# Minibinder replacements against a Uma2 family endonuclease

The target was a Uma2 family endonuclease from Bacteroidota.

Target sequence: MPGKNHNRIQHRLNVELAKRYDQQYDFLPEQDLELPTGRAVPDLAIYPNLTYDWMKDTVRMTDPPLTTIEILSPRQALTDLTDKIQAVYFPAGVKSCWIVIPPLQTVHILTPDQPIATFTSGLITDPATGISLNLEGIFK

Starting minibinder: RRRRASREALRRAERRLEEAAADFKRILRANADDGSGVARFSRSSLRFLFFLFQVARRRFLDASDDLDDDR

In silico complex, binder last:
Amino acid sequence: MPGKNHNRIQHRLNVELAKRYDQQYDFLPEQDLELPTGRAVPDLAIYPNLTYDWMKDTVRMTDPPLTTIEILSPRQALTDLTDKIQAVYFPAGVKSCWIVIPPLQTVHILTPDQPIATFTSGLITDPATGISLNLEGIFK
Amino acid sequence: RRRRASREALRRAERRLEEAAADFKRILRANADDGSGVARFSRSSLRFLFFLFQVARRRFLDASDDLDDDR
Repeated sequence: MPGKNHNRIQHRLNVELAKRYDQQYDFLPEQDLELPTGRAVPDLAIYPNLTYDWMKDTVRMTDPPLTTIEILSPRQALTDLTDKIQAVYFPAGVKSCWIVIPPLQTVHILTPDQPIATFTSGLITDPATGISLNLEGIFK
Repeated sequence: RRRRASREALRRAERRLEEAAADFKRILRANADDGSGVARFSRSSLRFLFFLFQVARRRFLDASDDLDDDR
């Protein structure tokens, strides 16, 4: 149940990521995943650059992304996302998962082995990919 | 009358949501390393902190829906 703020953040994420990392990664919005651990549709799936056959689409990706980004919707519980990360994404081999919480203007980066890194300002960095963004570029 | 009561409930819920967000951010700043802006939490600690915020958020969203339904 996304709203205007959710959609704006998704737009801002794509802009900021593509400006710096388009030559290294593909950023697939709302990509349907069929992982061995379950089905999911993250707001953004990050892959190394892929090859595309424009005549033959892959609707559901079976390869796990390196990273998923989930933007918390107005009625969504945080446990809906943390449970999905623990049960579906990490067991399938996803290396990191971002949770964006719009009303708090925070980004939380989860990895299997470490405490959750929570960012409220400045440069955010994902240790799994080396991707860095200025947090303020997302909430504008 | 019903619209006035709904607007008042929405204003109260909004103030509580703002207070809960400020409390959340205060806790994050208190736990952040060296002014880097990074705080680290266990999953259970983050869930608990967010739960307190989520109660206020749900009340605000419910009050907002009530006002829309009274349209």

All structures and binding effects here are computed estimates that only experiments could confirm.

## K25N, F50V and F53M

This mutant was predicted to bind more weakly than the starting design, which remained the baseline. In the binder, K25 of helix 1 had rested against target L104, while in helix 2 F50 met target L72, L78 and I101, and F53 met P103 and L104. The mutant could not be placed reliably. Lost aromatic packing may explain this, but no single replacement could be blamed.

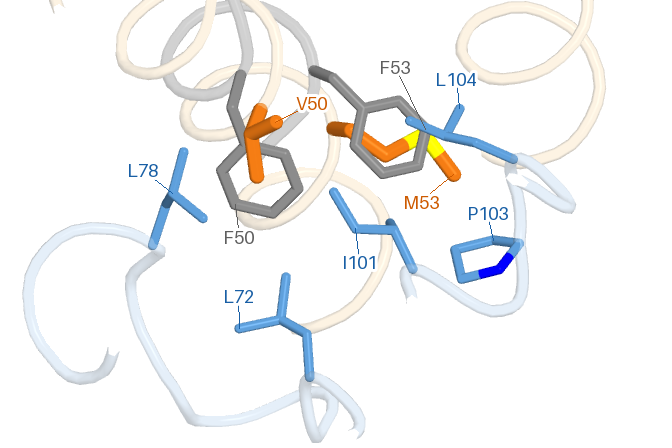
F50V and F53M near target L72, L78, I101, P103 and L104, with old side chains gray, new ones orange and target residues blue. Here and below, any dashes link polar atoms that lie close in one sampled model; the text follows the consensus of the predictions, so the two can differ.

## R57M

Predicted binding improved, and R57M became the baseline. The helix 2 arginine had touched target P74 and hydrogen-bonded to the backbone of S73, P74 and Q76. Methionine gave these up and leaned on target P103, suggesting that this proline-lined patch suited a less polar side chain.

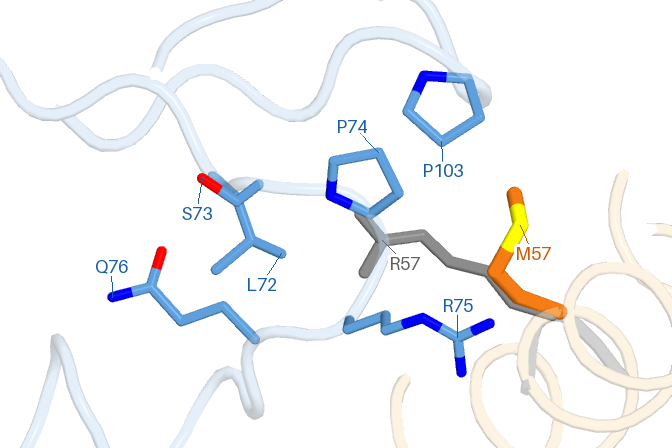
R57M beside target S73, P74, Q76 and P103.

## A39Y

The replacement was computed to be unfavorable and was dropped. Like alanine, tyrosine on the binder's strand made a backbone hydrogen bond with target T118. It also reached target T120, but binder L28 lost that contact, so the ring may simply have displaced a neighbor.

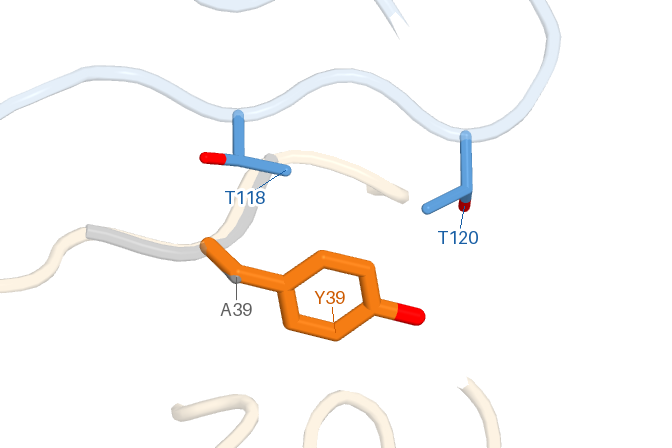
A39Y with target T118 and T120.

## D62P

Proline was predicted to destabilize the complex greatly. Binder D62, in helix 2, had formed a salt bridge with target R75, and the mutant had no dependable bound structure. Proline removed the charge and probably distorted the helix.

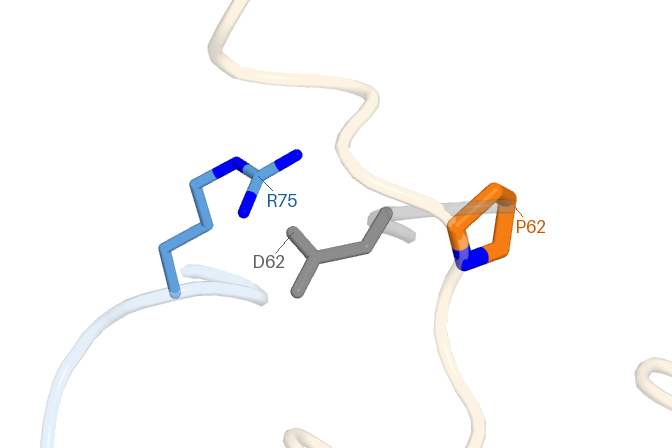
D62P overlaid on the baseline pose, near target R75.

## K25Y

By the model, this mutant was far less likely to bind. Binder K25 had lain against target L104 and hydrogen-bonded to its backbone. With tyrosine the binding mode became uncertain, perhaps because a rigid ring could not copy lysine's flexible reach.

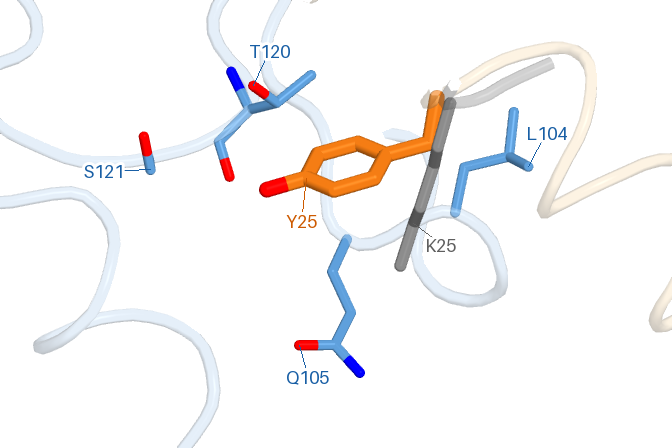
K25Y overlaid on the baseline pose, near target L104, Q105, T120 and S121.

## D62K

Predicted binding was sharply reduced, and no trustworthy complex emerged. Lysine put a positive charge where the binder's aspartate had paired with target R75, so repulsion was a plausible cause.

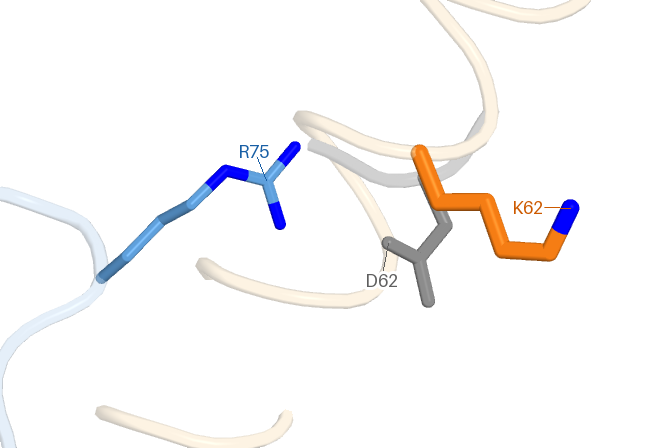
D62K overlaid on the baseline pose, near target R75.

## S42K

The mutant was predicted to bind much more weakly. Binder S42, in the loop before helix 2, had only grazed target I116, yet the lysine version could not be docked convincingly. The contacts did not explain this.

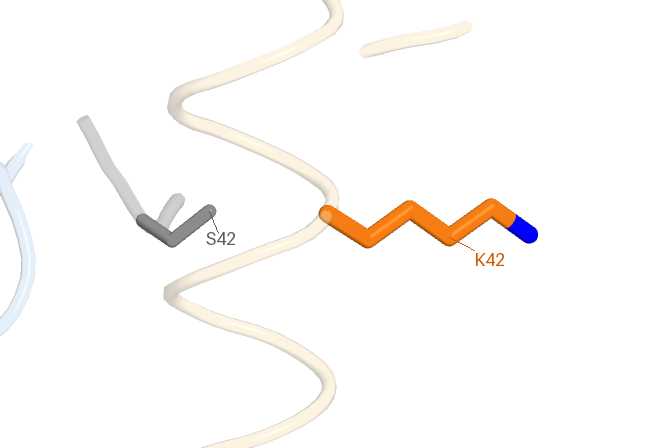
S42K, with no target residue close enough to draw.

## L46F

Predicted binding was essentially unchanged, and the baseline kept leucine. Both side chains sat against target L78, H108 and I116 from helix 2, so this site appeared to accept a larger hydrophobic group. Elsewhere, binder L61 lost its backbone hydrogen bond to target R75, and binder D62 its salt bridge.

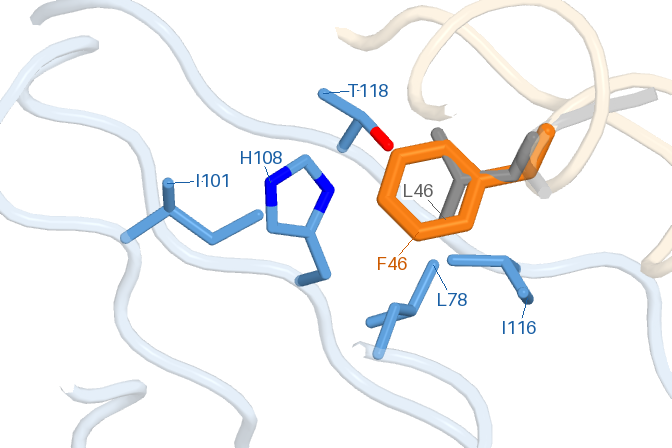
L46F among target L78, I101, H108, I116 and T118.

## V38N

Asparagine was computed to be highly unfavorable. Binder V38, in the loop before the strand, had covered target A117 and F119, whereas the mutant found no reliable position. A polar amide was probably a poor partner for these nonpolar residues.

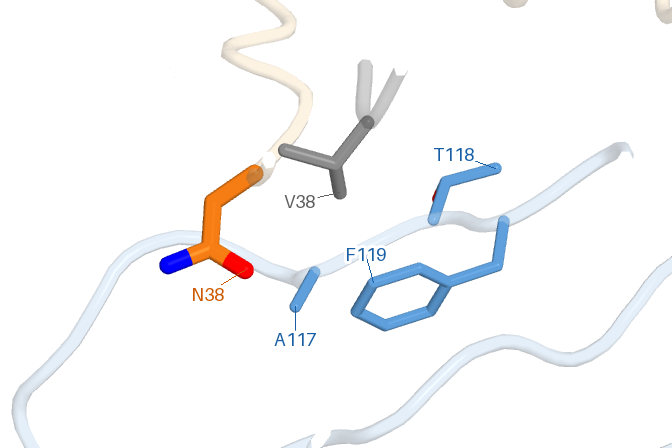
V38N beside target A117, T118 and F119.

## L61V

This mutant was less likely to bind, by the model. Leucine in helix 2 had spanned target P74 and R75, with a backbone hydrogen bond to R75. Valine, apparently too short, kept only the side-on contact with R75. Binder L46 also left target L78, and binder D62 lost its salt bridge.

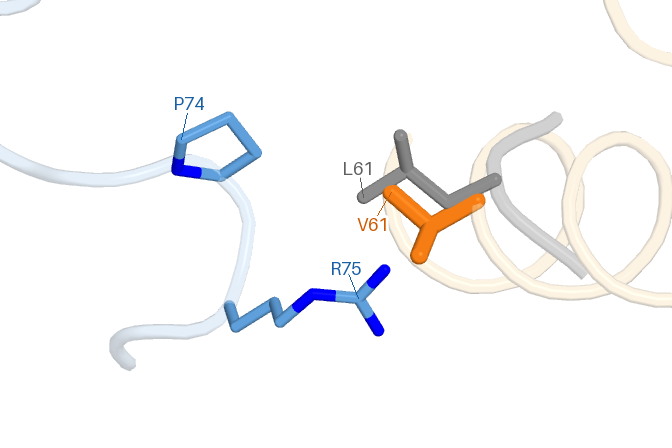
L61V with target P74 and R75.

## R43Y

R43Y was predicted to stabilize the complex and joined R57M in the baseline. Arginine, early in helix 2, had met target Q86 and I116. Tyrosine kept both and added T82 and L110, its ring probably covering this partly nonpolar surface better. The gain came although binder L61 and D62 lost their polar bonds to target R75, so those bonds seemed dispensable here.

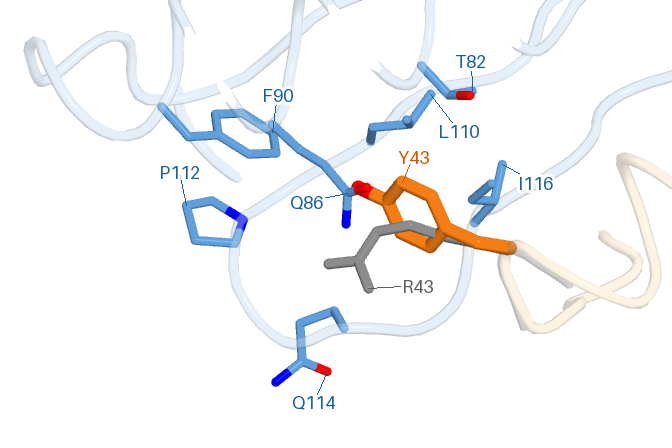
R43Y among target T82, Q86, F90, L110 and I116.

## F41I

Predicted binding was reduced, so phenylalanine stayed. Isoleucine preserved the binder strand's backbone hydrogen bond with target I116 but lost the ring's contact with T118, a possible cause. Binder Q54 also left target A77. New contacts, from binder F24 to target H108 and binder Y43 to target Q86, did not compensate.

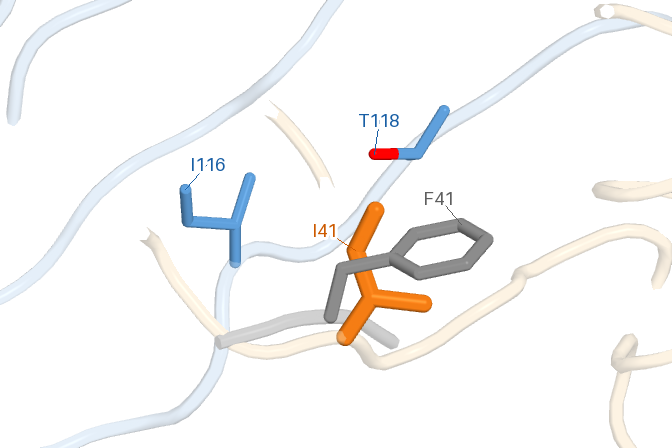
F41I beside target I116 and T118.

## A21P

The mutant was predicted to bind far more weakly. Binder A21 had merely brushed target L104, and the proline version yielded no credible complex. A disrupted helix 1 seemed a likelier cause than any lost contact.

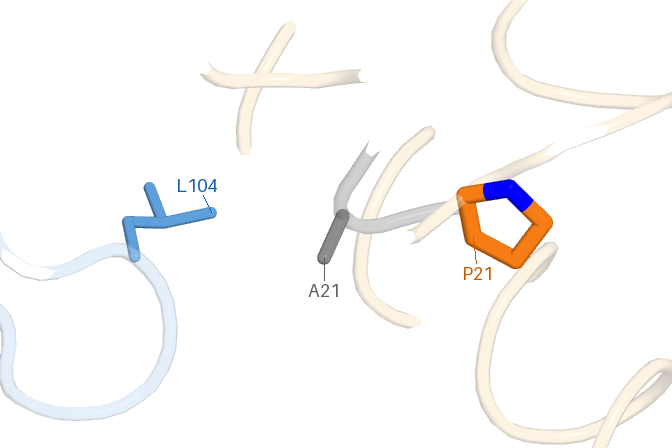
A21P near target L104.

## R40D, F41I and F51A

Together these were computed to be strongly unfavorable. On the binder's strand, residue 40 only skimmed target P115, I116 and A117 before and after, and I41 again lacked the T118 contact. Residue 51 of helix 2 had no lasting target contact in either form. Binder G37 gained hydrogen bonding to target T120, while binder V38 and Q54 left target A117 and A77, respectively. The replacements' separate shares were unclear.

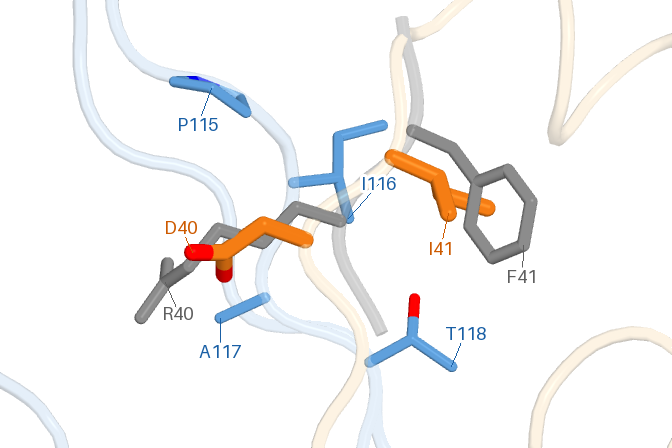
R40D and F41I along target P115, I116, A117 and T118.

## L46N

Predicted binding fell steeply, leaving no well-defined pose. Binder L46 had nestled against target L78, H108 and I116. Since phenylalanine had been tolerated, the site probably needed hydrophobic bulk that asparagine could not supply.

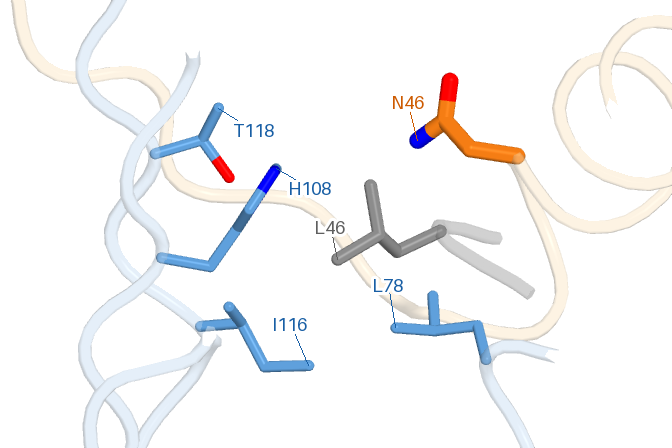
L46N overlaid on the baseline pose, near target L78, H108, I116 and T118.

## F50R, Q54E and L61F

This helix 2 mutant was much less likely to bind, by the model. Binder F50 had contacted target L72, L78, I101 and L104, binder Q54 had touched target A77 and hydrogen-bonded to the Q76 backbone, and binder L61 had met target P74 and R75. The mutant's placement was unreliable. Arginine in a hydrophobic pocket was a plausible cause, though it was not tested alone.

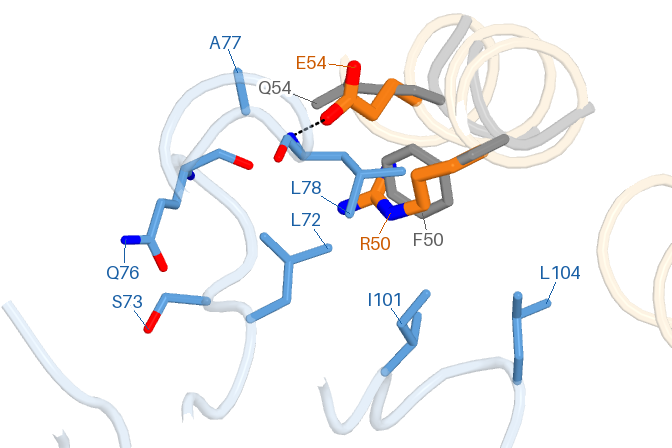
F50R and Q54E near target L72, Q76, A77, L78, I101 and L104.

## G37S, F41I and M57Y

This mutant was predicted to bind more tightly, and all three replacements entered the baseline. Binder S37, like the loop glycine before it, touched the target only lightly, and I41 kept its backbone bond to target I116 without the T118 contact. Binder Y57 reached target P74 as well as P103. Binder Y43 gained a hydrogen bond to target Q86, and binder L61 and D62 regained their bonds to target R75, although binder Q54 left target A77. Because F41I alone had been unfavorable, the gain probably depended on one or both of its companions.

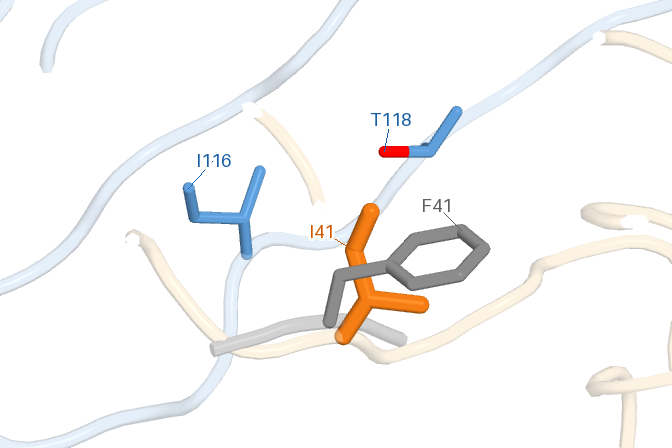
F41I with target I116 and T118.

## L61V in the Y57 background

Here valine was predicted to destabilize the complex severely, and it was dropped again. Binder L61 had lain against target P74 and R75 and made a backbone hydrogen bond to R75. Valine scarcely reached either, again suggesting that length mattered.

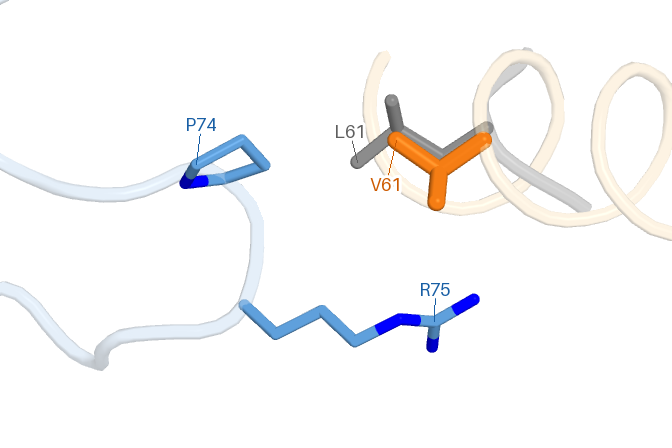
L61V beside target P74 and R75.

## D65E

Predicted binding stayed about level, and the baseline kept aspartate. Either acid at this helix 2 position formed a salt bridge with target R75, so charge seemed to matter more than length. Binder L61 lost its backbone hydrogen bond to R75 at no evident cost.

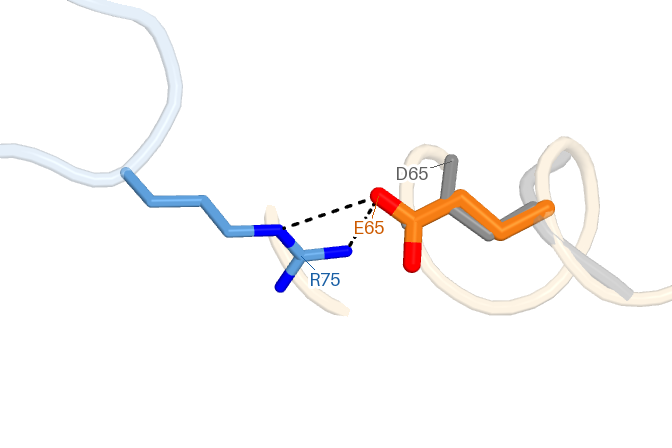
D65E with target R75.

## The final design

The best design carried G37S, F41I, R43Y and R57Y, the last by way of methionine. It was predicted to bind far more tightly than the start, with a confidently modelled interface.

Final minibinder: RRRRASREALRRAERRLEEAAADFKRILRANADDGSSVARISYSSLRFLFFLFQVAYRRFLDASDDLDDDR

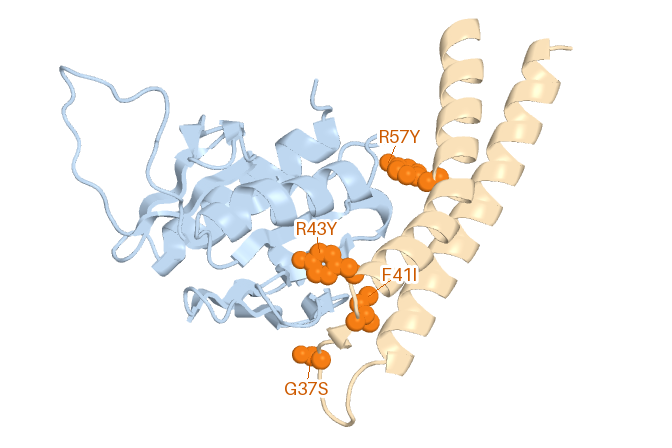
The final complex, with the target pale blue, the binder pale orange and side chains that differ from the start as orange spheres.

## What this target wants from a binder

The predictions favored a hydrophobic helix face. Binder position 46 took leucine or phenylalanine against target L78, H108 and I116. Binder F50 and F53 covered target L72, L78, I101, P103 and L104, although neither was varied alone. Tyrosine was favored over arginine at binder 43, and methionine over arginine at 57, where tyrosine also fitted as part of a combination.

Alongside, the binder's strand paired with target I116 and T118 through the backbones of residues 41 and 39. The model preferred small alanine at 39, nonpolar valine at 38 against target A117 and F119, and lysine at 25 beside target L104. Around target R75, it favored leucine at binder 61, aspartate at 62 and either acid at 65.

The predictions argued against proline at helical positions 21 and 62, asparagine at 38 or 46, lysine at 42 or 62, tyrosine at 25 or 39, valine at 61, and isoleucine at 41 as a lone replacement.